Client: What chemical problem does this site on the DUF1508 domain-containing protein pose for an antibody Fv?

Consultant: The binder has to satisfy charges of both signs, a glycine-rich loop that offers mostly backbone, and a patch with aromatic and aliphatic side chains. The structures and outcomes here are a model's predictions, not laboratory measurements.

Client: The target sequence is: MAQGYYKLKGGASYRFTLLAANHEVILTSQSYDSKAGAEGGIESVRNNGPDAKNFEKKVSSASQPYFVLKAGNGQIIGTSEMYSSEAARDNGIASVQTNSPSATVKEE

The starting design is: VH: EVQLVESGGGLIQPGGSLRLSCAASGLTFSKSAMSWVRQAPGKGLEWVSVINGEGKTYYADSVKGRFTISRDNSKNTLYLQMNSLRAEDTAVYYCARFGPGLSSWGQGTLVTVSS VL: DIQMTQSPSSLSASVGDRVTITCQASQDIDMDLNWYQQKPGKAPKLLIYDELLLQTGVPSRFSGSGSGTDFTFTISSLQPEDIATYYCQQGYNSRLTFGQGTRLEIK

Backbone model:
């Protein structure tokens, strides 16, 4: 089966995204001030992403469903895109659960 | 508590040079990305330069070749060497910590370039 | 170069109003968009980072939203202390460009 991957982007700051096998971005990290920080964030997403309890379903100020993934300390470690429906948002959560634990890292 | 204190501003003639310093405390300086941002009197914010924790540097086109950002991790100090100064470089220069966003700012130091 | 265009350049509103400021990037910048408040004579203050996330200590009446190139900053109920100039800033390409700013006044 084709599988998702993490894309790690570096520069003045670092950021990673998790993509599904179809190359759609399903989770975007906060920015990090170091590569090591971003790599630690990827490991946190691997550890927390399989468990549905770590997701918080949210609605933006423009009334768009989205979600965040949290670490055990309550820190947000990833944020979804904005969705057109709650059903699409829930599919996004399932995709993060499937792809997060074993996806390889590609550096940009 | 993160504290950033700029110094080295002053009045200089066009073509002159100044070095700005920013003393940092309350953070792991060697791992932090640090930036200079300036604001001309009555104008908006303009990014100048950034140096990441690995020492990689980036510059606005308006200052590239004239300004050099550097850091001394042993002294927790950020520098901006400004050469070939022009009247349009007149501004308050802020030191800021980047990541995520420009999360901590100094009070600024005024640089005036005037004949 | 990534250009950041804010609208409006100035805005006047009453206490209690919902205030909306927009920021448009010349290309897709993912969620790498931050919002700052600057009061006269003071350094800027980070309010929102990475499009949506509130900086510690920032009141919940401040929020952000967006879609890759078009970003919105909202104050749900304007307070007198919110008089300031607001800036967006992108960091996607390691060049930390700011919008031109939006000056907000109370009627």
């Amino acid at each position: 089966m084709a599988q998702g991957y993490y894309k790690l982007k570096g520069g003045a700051s670092y950021r990673f995204t998790l993509l599904a096998a179809n190359h759609e971005v399903i989770l975007t990290s906060q920015s990090y001030d170091s590569k090591a920080g971003a790599e630690g964030g990827i490991e946190s997403v691997r550890n927390n992403g399989p468990d549905a309890k770590n997701f918080e379903k949210k609605v933006s100020s423009a009334s768009q469903p989205y979600f965040v993934l949290k670490a055990g300390n309550g820190q947000i470690i990833g944020t979804s895109e904005m969705y057109s429906s709650e059903a699409a948002r829930d599919n996004g959560i399932a995709s993060v659960q499937t792809n997060s634990p074993s996806a390889t890292v590609k550096e940009e | 508590e993160v504290q950033l204190v700029e110094s080295g501003g002053g009045l200089i003639q066009p073509g002159g040079s100044l070095r700005l310093s920013c003393a940092a405390s309350g953070l792991t300086f060697s791992k932090s990305a640090m930036s200079w941002v300036r604001q001309a009197p009555g104008k908006g914010l303009e990014w100048v330069s950034v140096i990441n924790g690995e020492g990689k540097t980036y510059y606005a086109d308006s200052v590239k070749g004239r300004f050099t950002i550097s850091r001394d991790n042993s002294k927790n100090t950020l520098y901006l060497q400004m050469n070939s100064l022009r009247a349009e470089d007149t501004a308050v220069y802020y030191c800021a910590r980047f990541g995520p966003g420009l999360s901590s700012w100094g009070q600024g130091t005024l640089v005036t370039v005037s004949s | 170069d990534i250009q950041m265009t804010q609208s409006p350049s100035s805005l006047s509103a009453s206490v209690g109003d919902r205030v909306t400021i927009t920021c448009q990037a010349s290309q897709d910048i993912d969620m790498d968009l931050n919002w700052y408040q600057q009061k006269p004579g003071k350094a800027p203050k980070l309010l929102i980072y990475d499009e949506l996330l509130l900086q510690t200590g920032v009141p919940s009446r401040f929020s952000g939203s967006g879609s890759g190139t078009d970003f919105t900053f909202t104050i749900s109920s304007l307070q007198p202390e919110d008089i300031a100039t607001y800036y967006c800033q992108q960091g996607y390409n390691s060049r930390l460009t700011f919008g031109q700013g939006t000056r907000l006044e109370i009627k």

Where do they meet?

Consultant: Numbering runs sequentially along each chain, and residues without VH or VL belong to the target. Both binder chains surround the loop at Gly11, Ala12 and Ser13. VL Asp32 and VL Asp50 form salt bridges with Arg15, VH Arg97 pairs with Asp33, and VL Leu52 lies against Tyr66 and Met82.

Client: In which direction does VL Ser94Asp move predicted binding?

Consultant: Downward. Serine rests against Ala12 and hydrogen-bonds to its backbone. Aspartate does both and also reaches Gly11, so lost contacts are not the explanation. A charge may be costly to bury beside this loop.

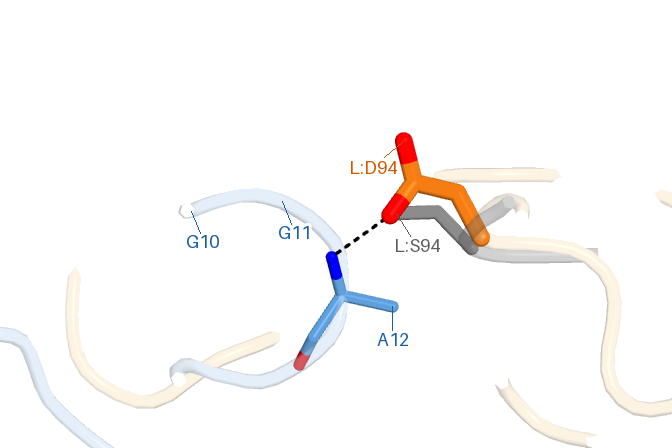
VL Ser94Asp beside Gly10, Gly11 and Ala12, with the old side chain gray, the new one orange and target residues blue. In every panel, a dashed line is a polar contact in that particular model; the text goes by what most predictions agree on, which may be fewer bonds.

Client: Is VL Ser94Val positive, negative or null for predicted affinity?

Consultant: Strongly negative, most likely. Valine has no hydroxyl and branches close to the backbone, and the model cannot place this variant reliably. Together with aspartate, it suggests that the spot beside Ala12 suits something small, polar and neutral.

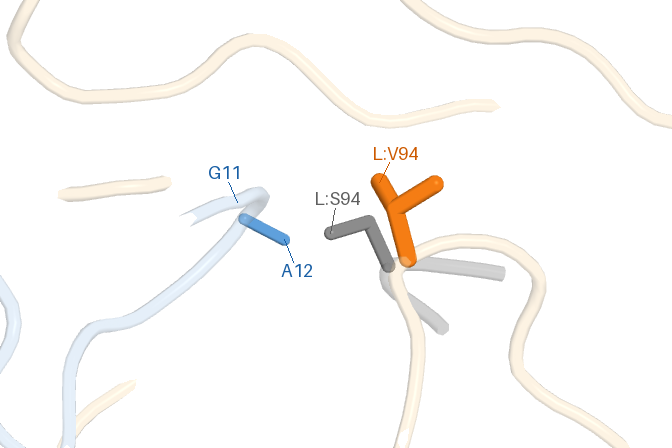
VL Ser94Val near Gly11 and Ala12.

Client: How would VL Met31His with VL Asn93Tyr change the interaction?

Consultant: It is predicted to weaken greatly. The methionine lies against Thr28 and Thr79, while the asparagine only grazes Lys9. Both flexible side chains become rings, but with no trustworthy arrangement for the variant, I cannot blame either alone.

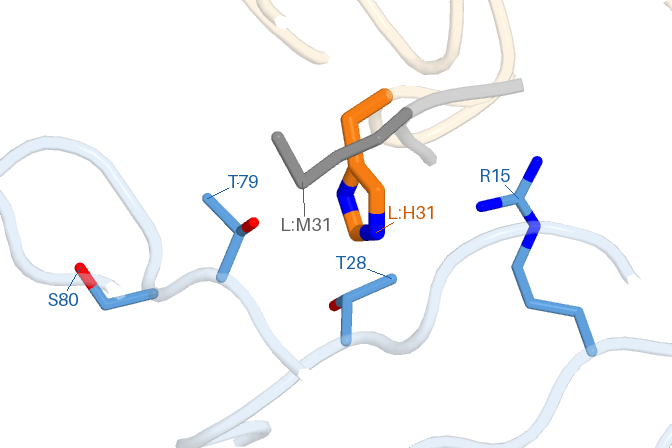
VL Met31His, overlaid on the earlier pose, near Arg15, Thr28, Thr79 and Ser80.

Client: Would VL Tyr49Asn bind less well than the working design?

Consultant: Yes, less well, by prediction. This framework tyrosine only brushes Gln30, yet with asparagine the binder's placement becomes uncertain. So light a contact hardly explains that; the ring may support the neighbouring binding loops.

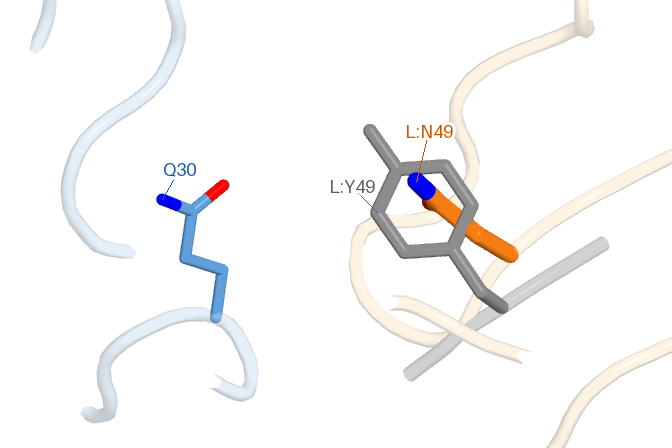
VL Tyr49Asn near Gln30.

Client: Is predicted binding worse or better with VH Tyr58Met and VH Phe98Asn?

Consultant: Much worse. VH Tyr58 covers Gly11 and Ala12, and VH Phe98 covers Ala12 and Ser13. Without them the model finds no dependable fit. Flat rings plausibly suit a loop with such small side chains, though this step cannot separate their contributions.

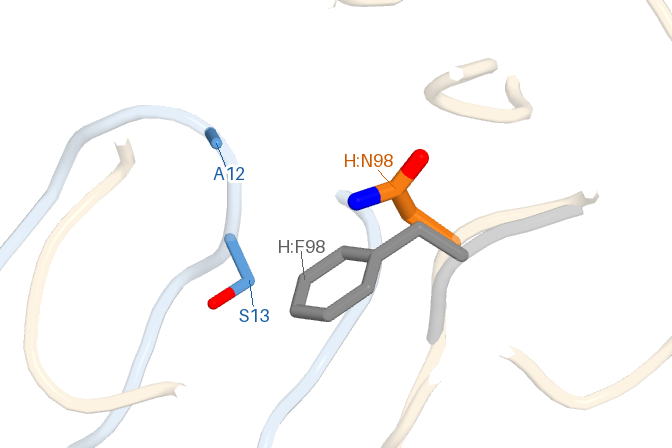
VH Phe98Asn, overlaid on the earlier pose, near Ala12 and Ser13.

Client: Which way does predicted binding go with VL Asp32Leu?

Consultant: Downward. Leucine still touches Arg15 but cannot form aspartate's salt bridge. VL Asp50 also loses its hydrogen bond to the Ser31 backbone. Arg15 appears to need a countercharge here, beyond simple contact.

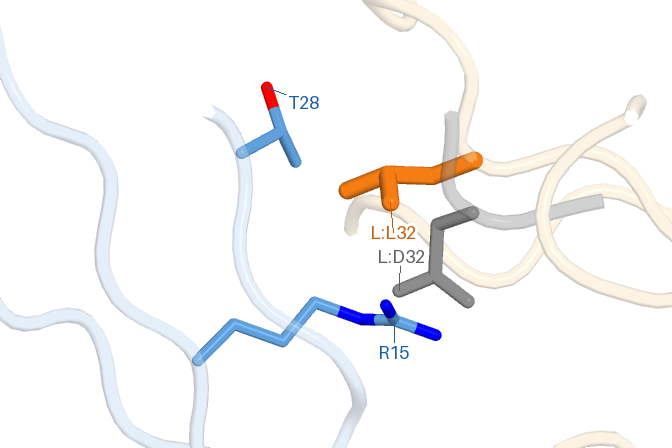
VL Asp32Leu near Arg15 and Thr28.

Client: How do you rate VL Tyr49Glu for predicted affinity?

Consultant: Negative, most likely. Tyrosine's light touch on Gln30 gives way to no lasting contact, and VL Leu53 leaves Ile76, although VH Pro100 gains Ser31. Both smaller polar substitutes fare worse, which fits a supporting role for the ring.

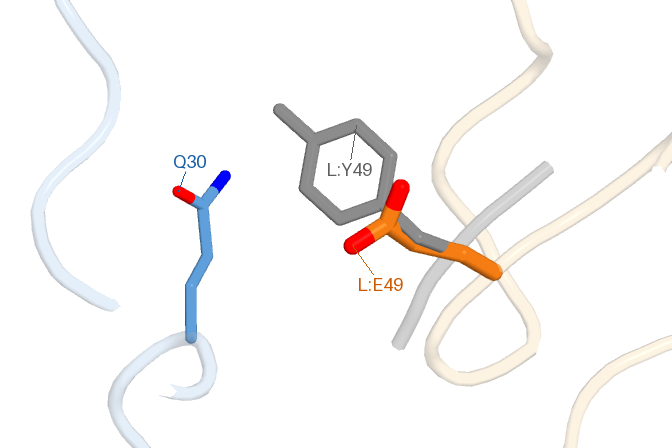
VL Tyr49Glu near Gln30.

Client: What would VL Asp50Tyr do to the interaction?

Consultant: It would weaken it, the model suggests. Aspartate forms a salt bridge with Arg15, touches Gln30, and hydrogen-bonds to the side chain and backbone of Ser31. Tyrosine merely leans on Arg15 and Thr28. Added surface apparently cannot make up for that polar network.

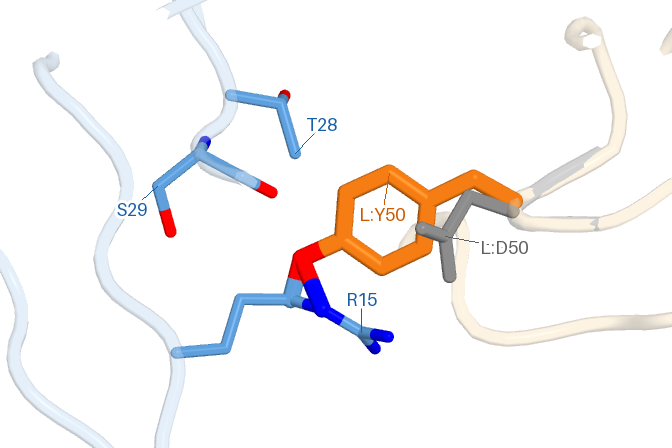
VL Asp50Tyr near Arg15, Thr28 and Ser29, with the old binder overlaid on the new pose.

Client: Would VH Phe98Tyr bind less well than the working design?

Consultant: No, it is predicted to bind better, and it joins the working design. Both rings lie against Ala12 and Ser13, so the contacts do not explain the gain. The hydroxyl may suit the polar surroundings, but no new hydrogen bond to the target appears.

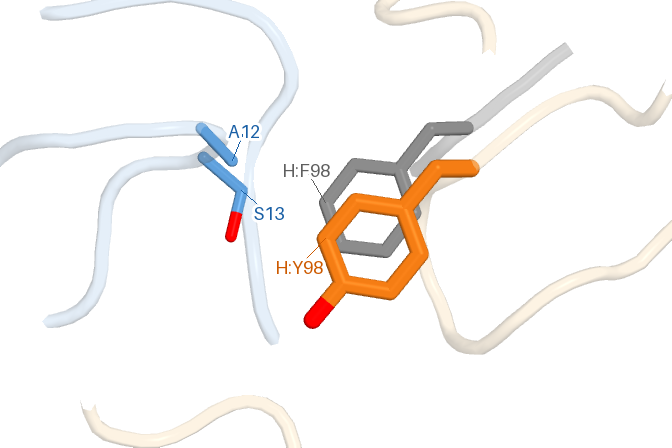
VH Phe98Tyr beside Ala12 and Ser13.

Client: Is modelled binding worse or better with VH Ala33Pro?

Consultant: Better, so proline is carried forward too. Alanine only skims Ala12, whereas proline settles against the target's Asp33. Its compact ring may add a little surface while restricting the binder's loop.

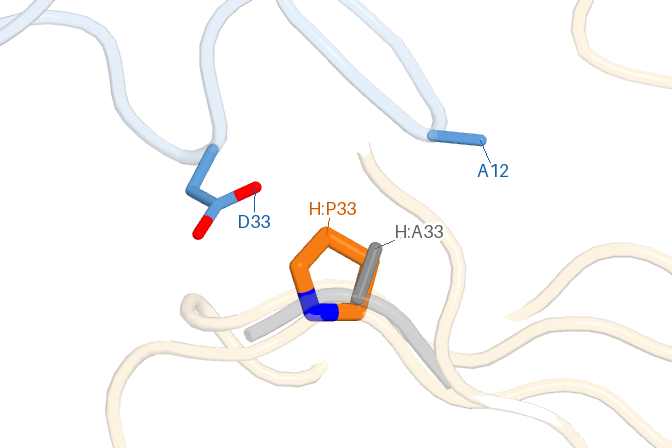
VH Ala33Pro near the target's Ala12 and Asp33.

Client: In which direction do VH Tyr98Val and VL Met31Leu take predicted binding?

Consultant: Downward. Valine gives up the ring's cover of Ala12 and Ser13 and just grazes Asp33. Leucine keeps methionine's contact with Thr79 but loses Thr28. Each covers less of the target, so either could contribute.

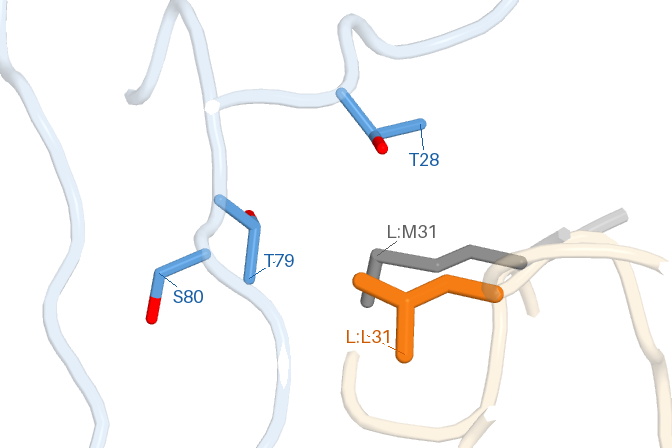
VL Met31Leu near Thr28, Thr79 and Ser80.

Client: Is VL Asn93Ser positive, negative or null in the predictions?

Consultant: Negative, most likely. Both side chains only brush Lys9, so any effect is probably indirect. VL Ser94 stops resting on Ala12 and VL Asp50 loses its bond to the Ser31 backbone, while VL Leu96 gains Ala12 and VH Glu54 sits closer against Tyr14.

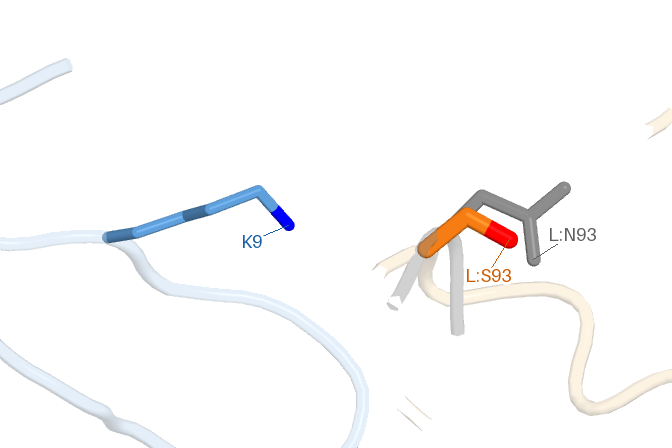
VL Asn93Ser near Lys9.

Client: How would VH Glu54Asp with VL Leu52Phe change the interaction?

Consultant: It is predicted to strengthen greatly, and both enter the working design. The shorter aspartate keeps glutamate's hydrogen bond to Tyr14, nestles against Tyr14 and Ser34, and bonds to the Lys35 backbone. Phenylalanine keeps leucine's contacts with Tyr66 and Met82 and adds Ser60.

The binder also shifts. VH Asn52 now hydrogen-bonds to Tyr14, VH Gly53 bonds backbone to backbone with Asp33, and VL Asp30 forms a salt bridge with Lys7. VL Met31 leaves Thr28 and Thr79, and VL Arg18 releases Ser61. A shorter acid may allow a closer approach while the ring fills the hydrophobic patch, but neither can take sole credit.

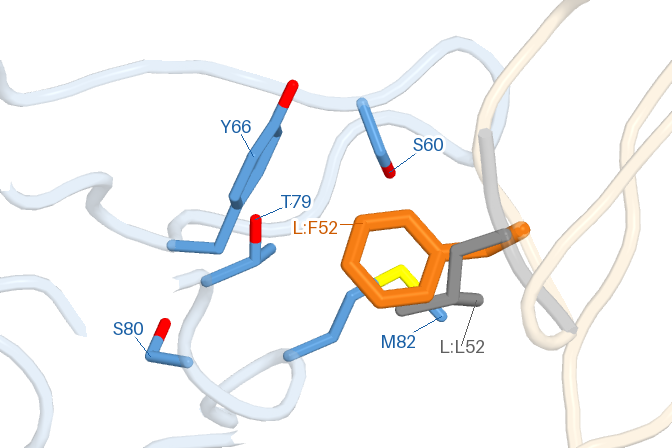
VL Leu52Phe near Ser60, Tyr66 and Met82, with the old binder overlaid on the new pose.

Client: Would VL Leu53Trp bind less well than the working design?

Consultant: Yes, far less well, by prediction. Leucine now rests on Tyr66, whereas tryptophan lies on Thr79. VL Phe52 loses Ser60, VL Leu54 loses Ser61, and the salt bridge to Lys7 breaks. The large ring probably pushes this part of VL out of register.

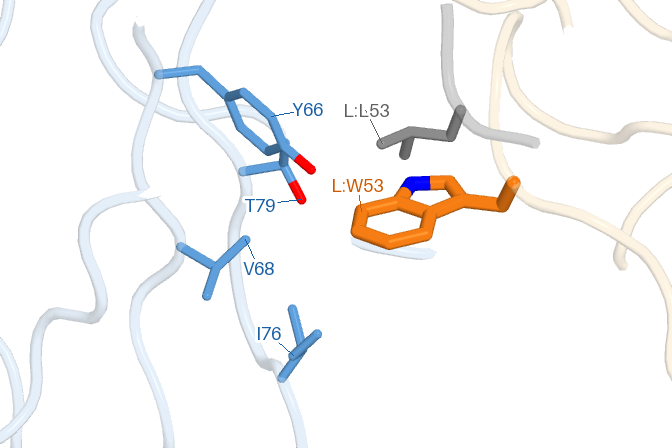
VL Leu53Trp near Tyr66, Val68, Ile76 and Thr79.

Client: Is predicted binding worse or better with VH Val50Leu and VH Arg97Trp?

Consultant: Worse. Leucine touches Ala12 as valine does, but tryptophan gives up arginine's salt bridge to Asp33 and finds no stable partner. Hydrogen bonds from VH Asn52 to Tyr14, VH Gly53 to Asp33 and VH Asp54 to Lys35 also vanish. The lost charge is a plausible cause, though the larger leucine may contribute.

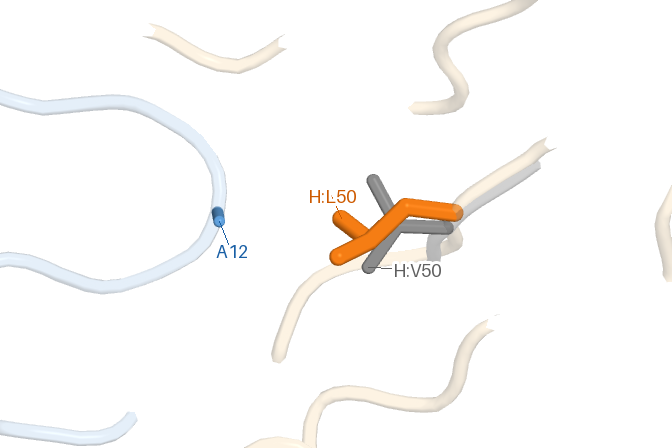
VH Val50Leu beside Ala12.

Client: Which way do VH Arg97His and VL Glu51Phe move predicted binding?

Consultant: Downward. Histidine, shorter and mostly neutral, also drops the Asp33 salt bridge. Phenylalanine makes fuller contact with Met82 than glutamate does, but VL Asp30 loses Lys7, VL Phe52 loses Ser60 and VL Leu53 loses Tyr66. Both steps that remove the arginine fare worse, although neither isolates it.

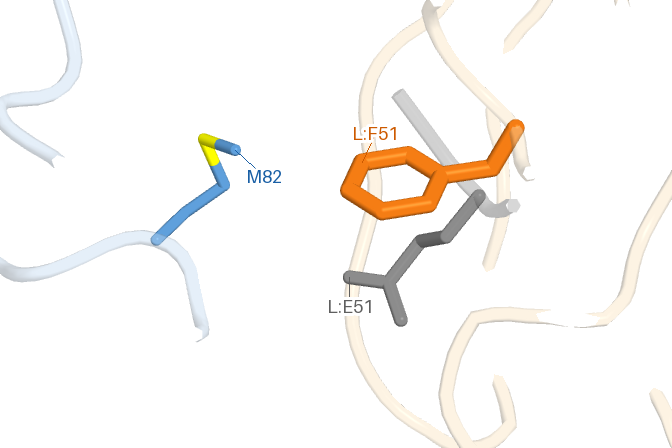
VL Glu51Phe beside Met82.

Client: How do you rate the reversal VH Pro33Ala for predicted affinity?

Consultant: Null, most likely, so proline stays. Alanine only skims Ala12 and Asp33, where proline sits firmly on Asp33, and the VH Arg97 salt bridge disappears. Proline's earlier advantage thus seems to depend on context, and that salt bridge may be dispensable in the shifted pose.

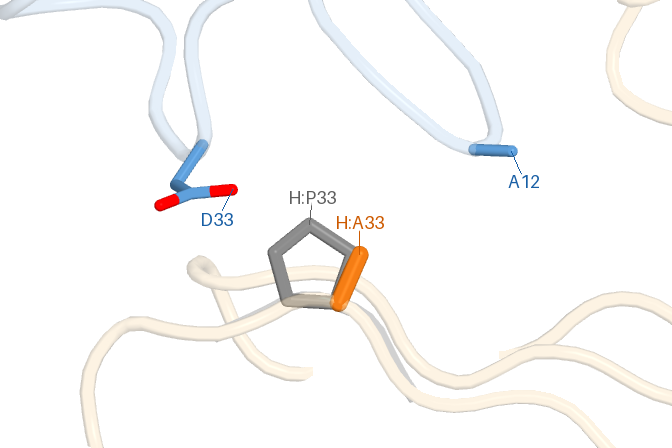
VH Pro33Ala near the target's Ala12 and Asp33.

Client: What would VH Pro33Phe do to the interaction?

Consultant: It would weaken it greatly, according to the model. Phenylalanine lies on Ala12 and Ser13 instead of Asp33. Other binder residues gain contact with Ala12, but VH Asn52 and VH Asp54 lose their hydrogen bonds to Tyr14, and VH Gly53 loses its bond to Asp33. Alanine and proline both fit here, so bulk is the likely problem.

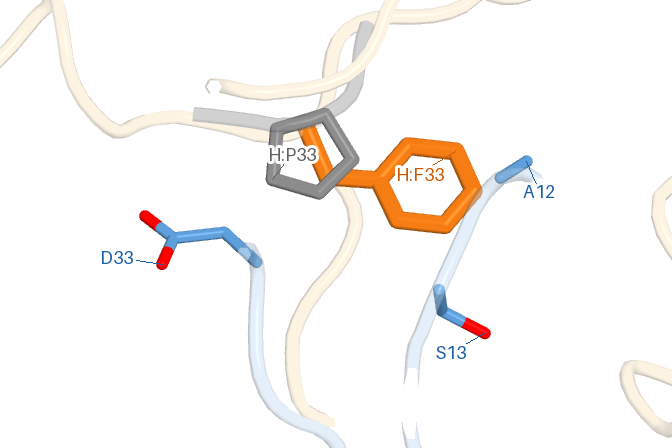
VH Pro33Phe near the target's Ala12, Ser13 and Asp33.

Client: Which design comes out best, and what does this target want?

Consultant: The best design is: VH: EVQLVESGGGLIQPGGSLRLSCAASGLTFSKSPMSWVRQAPGKGLEWVSVINGDGKTYYADSVKGRFTISRDNSKNTLYLQMNSLRAEDTAVYYCARYGPGLSSWGQGTLVTVSS VL: DIQMTQSPSSLSASVGDRVTITCQASQDIDMDLNWYQQKPGKAPKLLIYDEFLLQTGVPSRFSGSGSGTDFTFTISSLQPEDIATYYCQQGYNSRLTFGQGTRLEIK

It carries VH Ala33Pro, VH Glu54Asp, VH Phe98Tyr and VL Leu52Phe. Its interface is confidently modelled, and it is predicted to bind far better than the starting design.

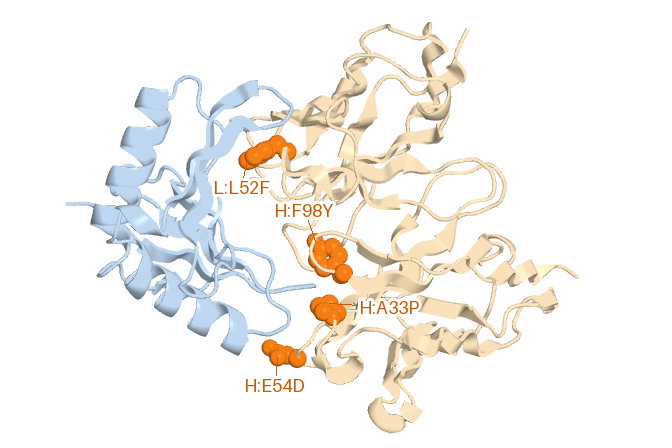
The final complex, with the target pale blue, the binder pale orange and side chains that differ from the start shown as orange spheres.

Consultant: The predictions favor aspartates at VL 32 and VL 50 against Arg15, with VL Asp30 reaching Lys7. Around Gly11 to Ser13 they favor aromatic cover from VH Tyr58 and VH Tyr98, and a compact residue at VH 33 that leaves room for hydrogen bonds to Tyr14 and Asp33. They favor the combination of VH Asp54 beside Tyr14 and VL Phe52 over Tyr66 and Met82, with leucine at VL 53. The case for arginine at VH 97 is more tentative.

They disfavor removing the acids beside Arg15, putting large rings at VH 33 or VL 53, and placing aspartate or valine at VL 94. They also favor keeping VL Tyr49 and VL Asn93, which appear to matter despite their faint contact with the target.